# How a nanobody meets a VapC toxin

The starting design is a 113-residue nanobody that sits against helices and neighbouring loops of its target, a bacterial VapC family toxin from a type II toxin-antitoxin system. Every structure here is a computer model, and every effect on binding is predicted from those models rather than measured.

Target sequence: MSSRLLLDTHVALWWFSANPRLNAESLEEIAQSECWLSAASVWEVAIKFKLGKLPITPTAFLVAANVGGFRLLNITPSHTIATADLPVFHSDPFDRLLLAQAKLEKLTLITADNTLLAYGKNVRCL

Starting nanobody: EVQLVESGGGVVQPGGSLRLSCVASRIDVSNHAMAWYRQTPGNQRDWLATILARGITSYADSVKGRFTVSRDNAKNTVYLQMNSLRPEDTALYYCRDVLDDYWGQGTLVTVSS

Computed backbone of the complex, before any changes:
């Protein structure tokens, strides 16, 4: 298995929690794959924490990623520029950034949002 | 249906300690992000502590160093150990399954001299 996965924020939270929304097959696949977490997801967690919508600090989220053996993906100007090339099917800036990063870095984006499948073969919905 | 049942609340003097329990049914607490909150009358629920599946914890500044979240997977129970209690810790305390958004009914803690 040589998959290179970029987990979106919710899938990463489910993985770190071993949440049953991730079935055993998905848990095993993620465990056997080269997994990445974007700084965009850490930022999204920080916003949700500050707003009281997610009681997980961005520091704890990052520690969980490190303990889980995830590689961290910085945001570069190339990533942000590439968001302008995405069709306007979806307006959430975090999702658009993750899509652009996955495309440029040749990662498969793993998401719970099936509307993102419209962006191409490098997107998988759980 | 998931149920979370808190217990262990009661009346304690300032400086005292209590351990709250949250017993879960129909979920395995080892597989969920679990959190504790508290609420005083007329106010929103305040986040206190979270424990993730791999034992990673975080705490609100107001309780850091005094409160400890832990769990016992064999009993399917999450704990909140509260030490050095103060009158301002008087509140109704709730357990939450964070990602699935289930809440318990709460257990009352009163800190008074």

Residues are numbered sequentially along each chain, not by an antibody scheme. Of the nanobody's three binding loops, CDR1 lies against target Ala18 and Pro20, while CDR2 covers target Ser17 and a stretch from Pro55 to Ala64. CDR3 reaches target Leu13 and Trp14 and forms a salt bridge to Arg21. Binder Tyr37, Trp47 and Val98 gather around target Pro55.

Each variant is made from, and compared with, the best design so far, called the parent sequence.

## CDR2 and the surface beneath it

Binder Arg54 only grazes target Trp15 and Val67. Does mutating Arg54 to Leu do anything to binding at all?

Result: Not really; it is predicted to be neutral, and the parent sequence stays. Leucine settles against target Ala64 and Val67, but this added nonpolar contact brings no evident benefit.

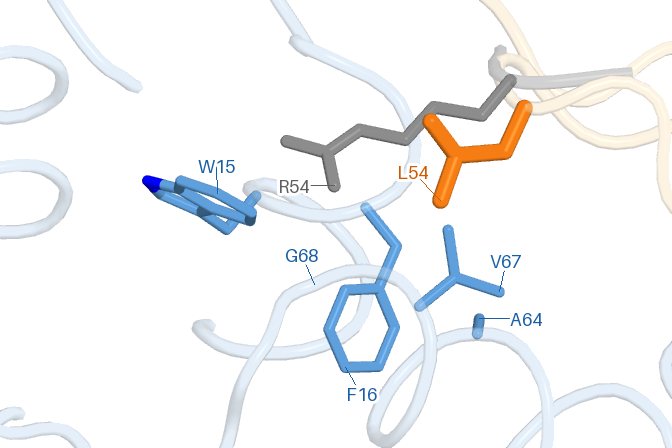
Binder Arg54 to Leu, with the old side chain gray, the new one orange, and target residues including Trp15, Ala64 and Val67 blue. Dashes in these pictures mark polar contacts in a single prediction; the discussion ignores those that don't recur across predictions.

Binder Thr50 makes a hydrogen bond to the backbone of target Pro55. Is Thr50 to Trp harmful or helpful?

Result: Very harmful, by prediction, and it is dropped. The variant cannot be placed reliably on the target. Tryptophan lacks threonine's hydroxyl and is much larger, so a lost hydrogen bond and crowding are both plausible causes.

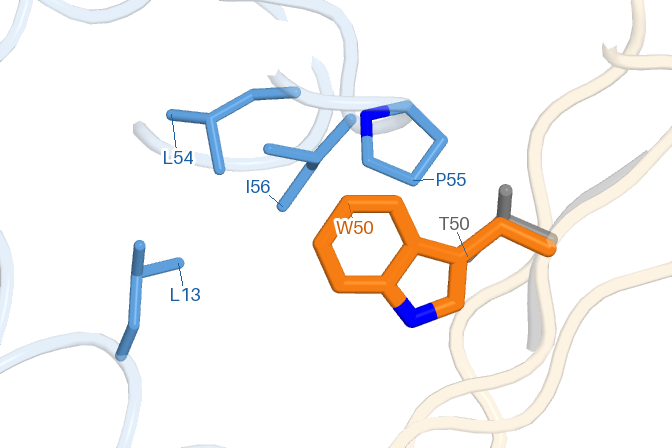
Binder Thr50 to Trp, near target Leu13, Leu54, Pro55 and Ile56.

Binder Ile56 rests on a helical patch formed by target Ala60, Val63 and Ala64. Is Ile56 to Leu likely to make the binder stickier?

Result: No, it is predicted to be far less sticky, and the parent sequence stands. No dependable binding arrangement emerges. The two side chains are equal in size and both hydrophobic, which suggests that isoleucine's shape, branching close to the backbone, matters here.

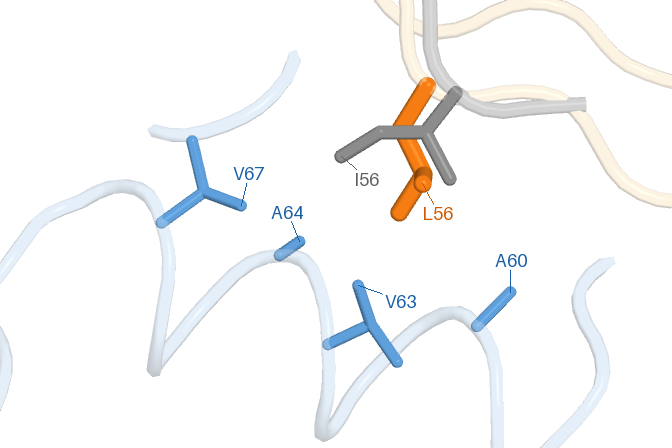
Binder Ile56 to Leu, beside target Ala60, Val63, Ala64 and Val67.

Binder Thr50 to Ala shortens the side chain that bonds to the backbone of target Pro55. Would this variant outcompete the parent sequence for the target?

Result: No, it is expected to lose by a wide margin, so threonine stays. Its position on the target is uncertain. Alanine is too small to crowd its neighbours, so the missing hydroxyl looks like a weakness it shares with tryptophan.

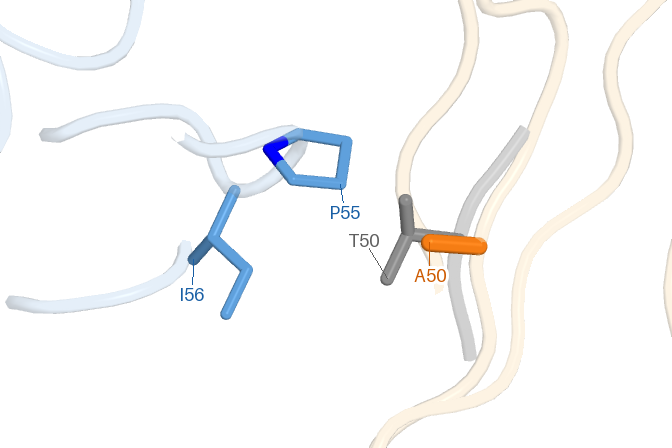
Binder Thr50 to Ala, overlaid on the parent's pose beside target Pro55 and Ile56.

Binder Thr50 bonds to target Pro55, binder Ala53 lies against target Ser17, and binder Arg54 brushes target Trp15 and Val67. Does combining Thr50 to Ile, Ala53 to Val and Arg54 to Ser weaken binding?

Result: Yes, predicted binding falls sharply, and none of the three is kept. The modelled complex is too uncertain to show contacts. Losing the hydroxyl again may be enough, but this variant cannot separate the three effects.

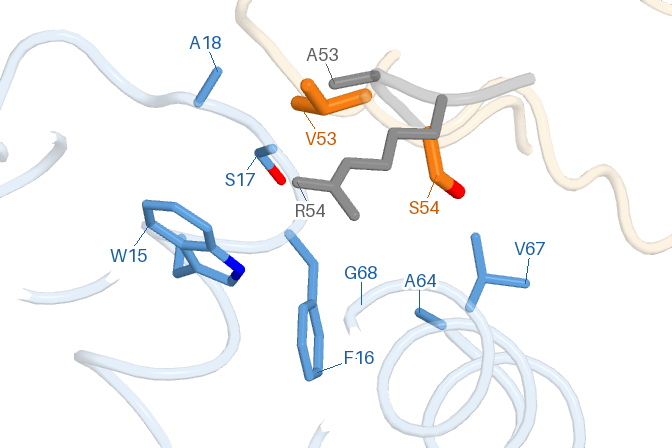
Binder Ala53 to Val and Arg54 to Ser, overlaid on the parent's pose near target Trp15, Ser17 and Val67.

## The loops facing target Leu13 to Pro20 and Val67

In CDR1, binder His32 leans on target Pro20. Does His32 to Ile have any effect on binding?

Result: Yes, it strengthens predicted binding, and this variant becomes the parent sequence. Isoleucine only skims target Ser17, and binder Asn31 loses its packing against target Ala18. The contacts do not explain the gain.

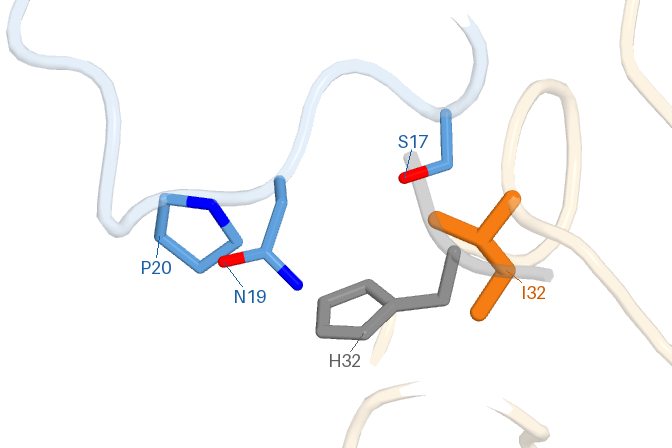
Binder His32 to Ile, near target Ser17, Asn19 and Pro20.

In this new parent, binder Arg54 lies against target Val67. Is Arg54 to Leu helpful or harmful here?

Result: Harmful, the prediction suggests, so arginine stays. Leucine also touches target Val67, binder Asn31 regains target Ala18, and binder Ile32 forms a backbone-to-backbone hydrogen bond with target Ser17. None of this accounts for the decline, but the comparison shows that a mutation neutral in one parent can be costly in another.

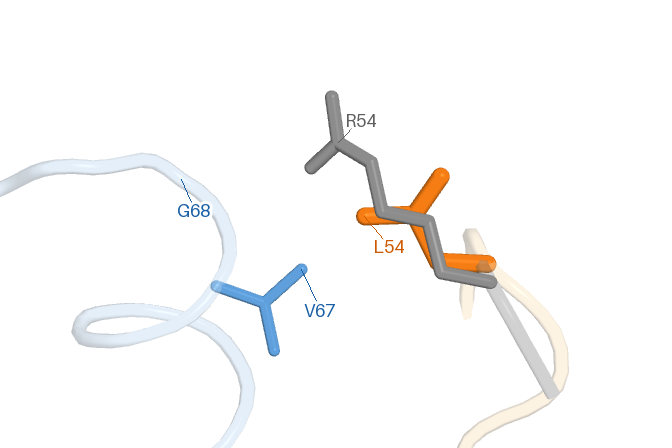
Binder Arg54 to Leu, beside target Val67 and Gly68.

Binder Asn31 makes only glancing contact with target Phe16, Ser17 and Ala18. Is Asn31 to His likely to make the binder stickier?

Result: No, it is computed to be less sticky, and asparagine remains. Histidine rests against target Ala18, and the backbones of binder Ile32 and target Ser17 form a hydrogen bond. Once more, added contacts accompany a poorer design and leave the cause unclear.

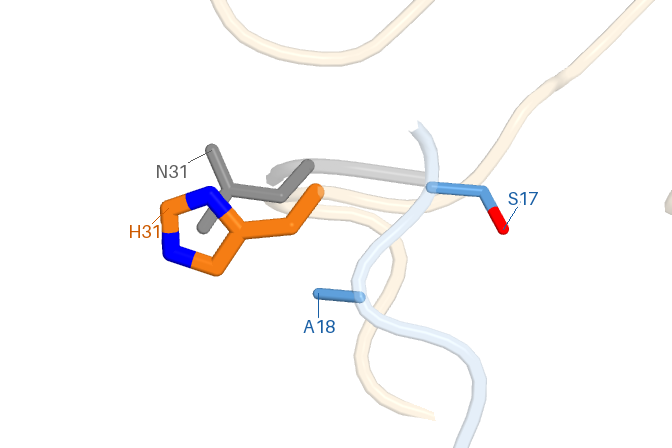
Binder Asn31 to His, beside target Ser17 and Ala18.

In CDR3, binder Leu99 nestles against target Leu13 and Trp14. Would the Leu99 to Thr variant outcompete the parent sequence?

Result: No, it is predicted to lose badly and is set aside. It has no convincing placement on the target. Threonine is shorter and more polar, and probably cannot cover these hydrophobic side chains as leucine does.

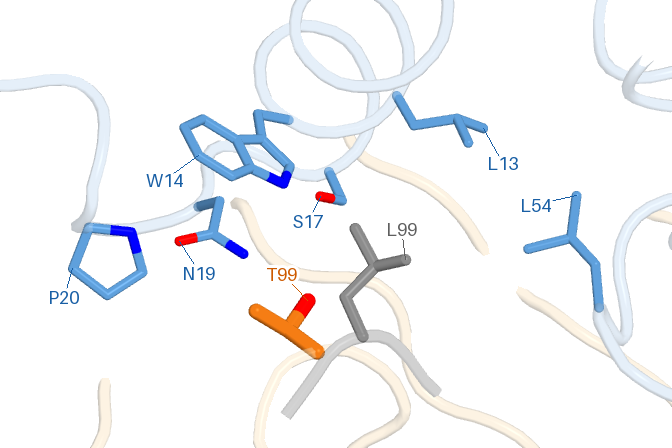
Binder Leu99 to Thr, with target residues including Leu13, Trp14 and Pro20.

## CDR1 and the region around target Ser17

Binder Ile32 is just within reach of target Ser17. Does Ile32 to Gln weaken binding?

Result: No, modelled binding strengthens, and Gln32 enters the parent sequence. Glutamine hydrogen-bonds to target Asn19 and to the backbone of target Ser17, while binder Asn31 now packs against that serine. An amide on a flexible side chain likely suits this polar spot, where a helix gives way to a loop and offers partners that isoleucine's side chain cannot use.

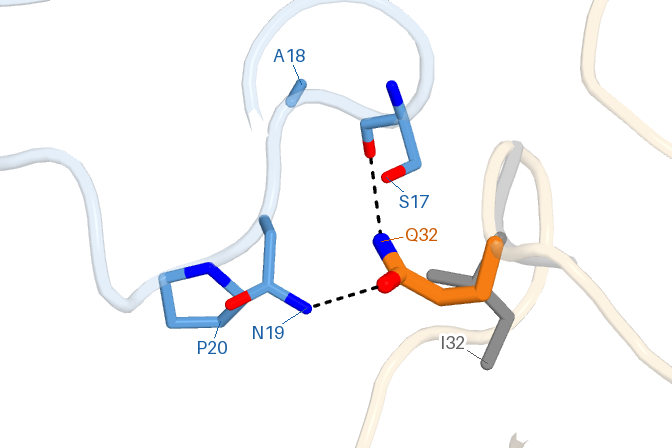
Binder Ile32 to Gln, near target Ser17, Ala18, Asn19 and Pro20.

Binder Gln32 now bonds to target Ser17 and Asn19. Binder Ala33 lightly touches target Ser17 and Ile56, and binder Ala53 grazes target Phe16. Do Gln32 to His, Ala33 to Asn and Ala53 to Gly together do anything to binding?

Result: Yes, they weaken it in the prediction, and the parent sequence is retained. All three new residues make only faint contacts. Binder Asn31 trades its packing on target Ser17 for a hydrogen bond from its own backbone, while hydrogen bonds vanish between binder Arg54 and the target Val67 backbone, and between binder Asp100 and target Asn19. Losing these and glutamine's bonds may explain the drop, though no single mutation can be blamed.

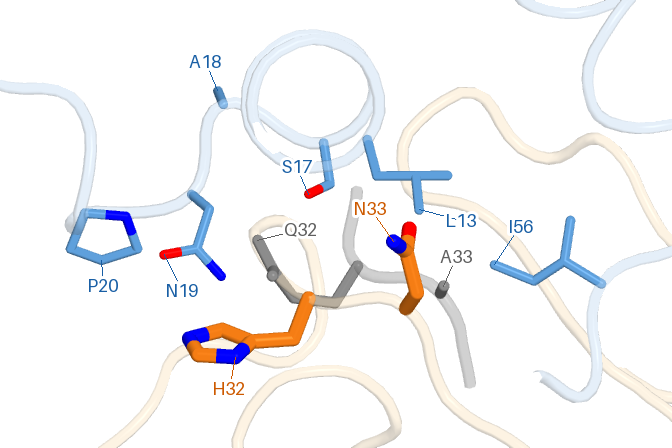
Binder Gln32 to His and Ala33 to Asn, near target Leu13, Ser17, Asn19, Pro20 and Ile56.

Binder Gln32 and Ala33 still flank target Ser17, and binder Arg54 both touches target Val67 and bonds to its backbone. Is the combination of Gln32 to Tyr, Ala33 to His and Arg54 to Leu harmful or helpful?

Result: Helpful, according to the prediction, and all three pass into the parent sequence. Binder Tyr32 lies on target Pro20, and binder Leu54 on target Val67. Binder His33 hydrogen-bonds to the backbone of target Leu13 and presses against target Phe16 and Ser17.

Nearby, binder Asn31 swaps its packing on target Ser17 for reciprocal hydrogen bonds between side chain and backbone. Binder Ala53 also meets that serine, while binder Asp100 loses its bond to target Asn19. Histidine may fill space that alanine leaves empty, and aromatic rings often sit well on proline, but the gain belongs to the three mutations as a set.

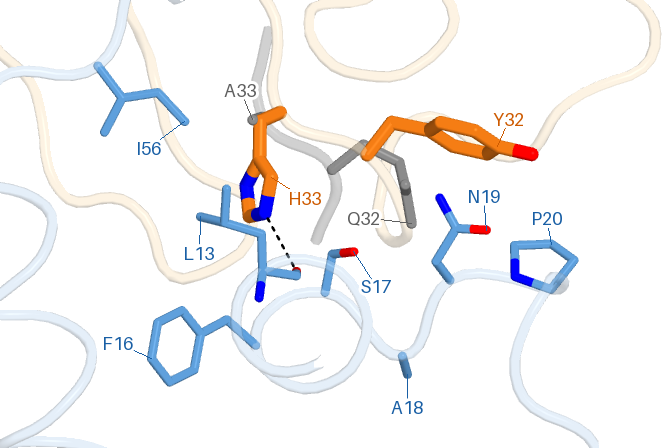
Binder Gln32 to Tyr and Ala33 to His, with target residues including Leu13, Phe16, Ser17 and Pro20.

Binder His33 now engages target Leu13, Phe16 and Ser17. Is His33 to Arg likely to make the binder stickier?

Result: No, it is expected to be much less sticky, and histidine stays. The variant finds no trustworthy fit. A long, charged side chain is probably hard to accommodate in a partly hydrophobic site that accepts a compact ring.

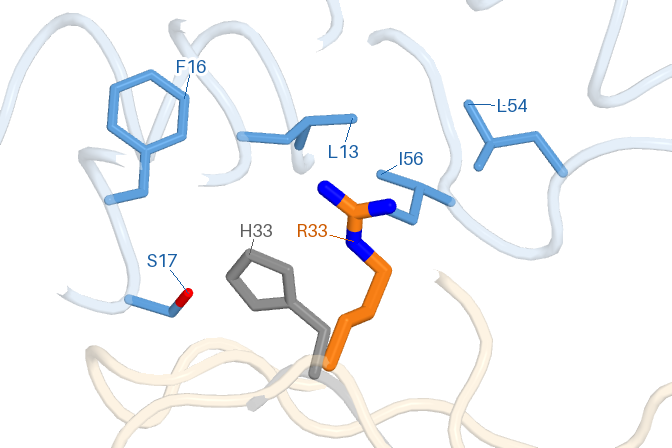
Binder His33 to Arg, overlaid on the parent's pose near target Leu13, Phe16, Ser17, Leu54 and Ile56.

Binder Tyr32 rests against target Pro20. Would the Tyr32 to Trp variant beat the parent sequence in a contest for the target?

Result: No, the prediction has it losing, so tyrosine is kept. Tryptophan leaves the proline and merely brushes target Ser17. Binder Leu54 gains contact with target Phe16, but binder Asn31 loses its hydrogen bonds to target Ser17. The larger ring may unsettle the way CDR1 sits.

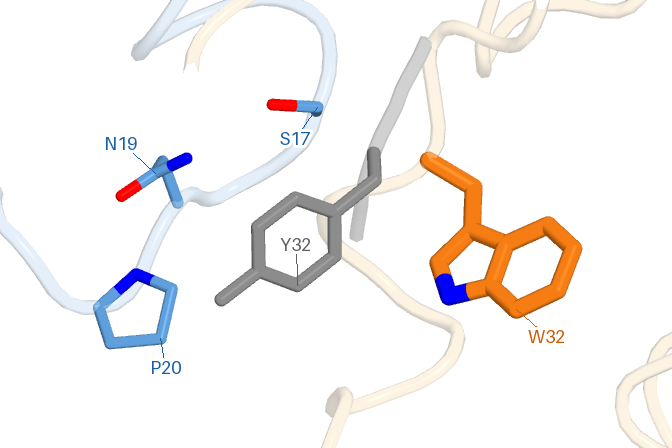
Binder Tyr32 to Trp, near target Ser17, Asn19 and Pro20.

## CDR1, CDR2 and the target's Pro55 loop

Binder Asn31 bonds to target Ser17, binder His33 contacts target Leu13, Phe16 and Ser17, and binder Leu52 covers target Ile56 and Ala60. Do Asn31 to Ser, His33 to Val and Leu52 to Asn together weaken binding?

Result: Yes, computed binding is far weaker, and the parent sequence is unchanged. The variant's placement is too doubtful to read contacts from. It plausibly gives up both hydrogen bonds in CDR1 and hydrophobic cover in CDR2, though each mutation's share is unknown.

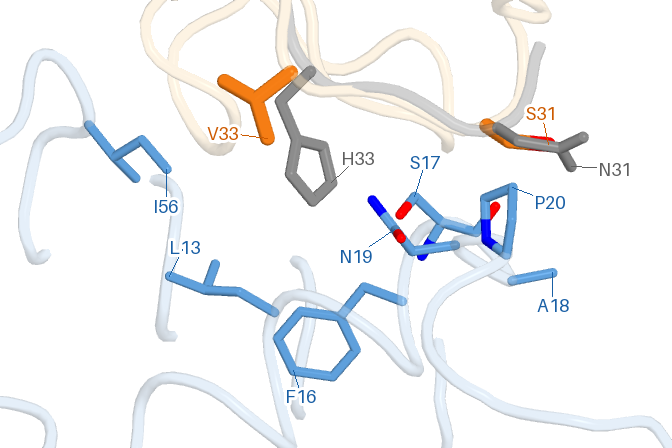
Binder His33 to Val and Asn31 to Ser, overlaid on the parent's pose near target Leu13, Phe16, Ser17 and Ile56.

Binder Thr50 still holds its hydrogen bond to the backbone of target Pro55. Does Thr50 to Ile, on its own, do anything to binding?

Result: Yes, it greatly weakens predicted binding and is not carried forward. Isoleucine packs against target Pro55 and Ile56 without the hydrogen bond. Binder Leu54 and Leu99 gain contact with target Phe16 and Trp14, respectively, but binder Asn31 loses its bonds to target Ser17, and binder Ala35 its packing on target Pro55. Isoleucine branches as threonine does, so the likely lesson is that nonpolar contact cannot replace the hydroxyl.

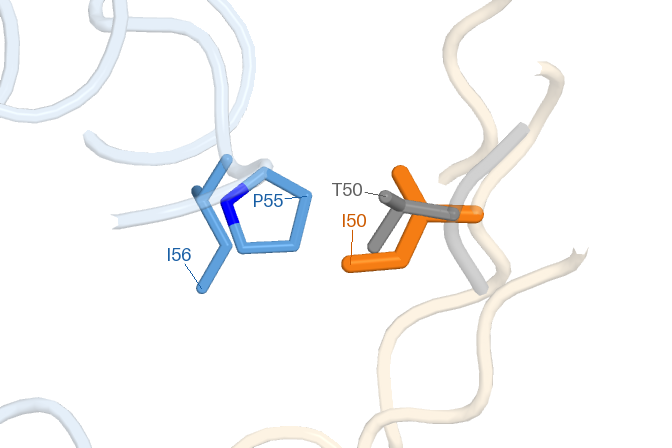
Binder Thr50 to Ile, beside target Pro55 and Ile56.

## The whole interface

The best design carries His32 to Tyr, Ala33 to His and Arg54 to Leu relative to the starting nanobody, and it is predicted to bind far better, with a confidently modelled interface.

Final sequence: EVQLVESGGGVVQPGGSLRLSCVASRIDVSNYHMAWYRQTPGNQRDWLATILALGITSYADSVKGRFTVSRDNAKNTVYLQMNSLRPEDTALYYCRDVLDDYWGQGTLVTVSS

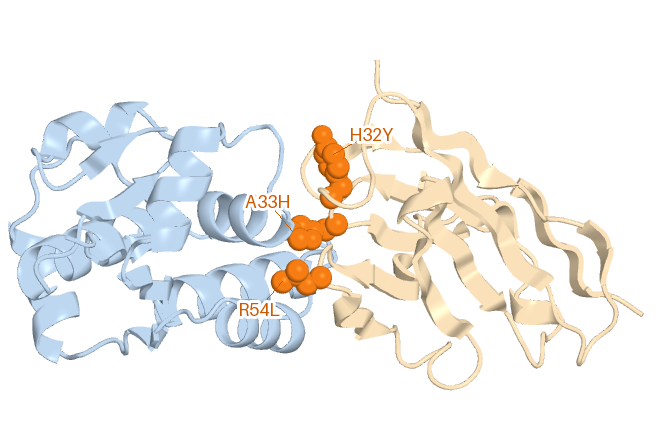
The final complex, with the target pale blue, the binder pale orange, and side chains that differ from the start as orange spheres.

What does this target want from a binder? The predictions favor threonine at binder position 50, bonded to the backbone of target Pro55, with binder Ala35, Tyr37, Trp47, Arg96 and Val98 surrounding that proline. They also favor well-fitted hydrophobic side chains: binder Ile56 on target Ala60, Val63 and Ala64, and binder Leu99 on target Leu13. Binder Leu52 on target Ile56 and the salt bridge from binder Asp100 to target Arg21 also feature, though neither is tested alone.

In CDR1, the favored arrangement has binder Asn31 and His33 hydrogen-bonding to the target backbone at Ser17 and Leu13, with binder Tyr32 on target Pro20. Leucine at binder position 54 belongs to the best combination but shows no benefit by itself.

The predictions argue against replacing binder Thr50 with a side chain lacking its hydroxyl, shifting the branch of binder Ile56, or making binder Leu99 short and polar. They also disfavor enlarging the CDR1 side chains to histidine at 31, tryptophan at 32 or arginine at 33.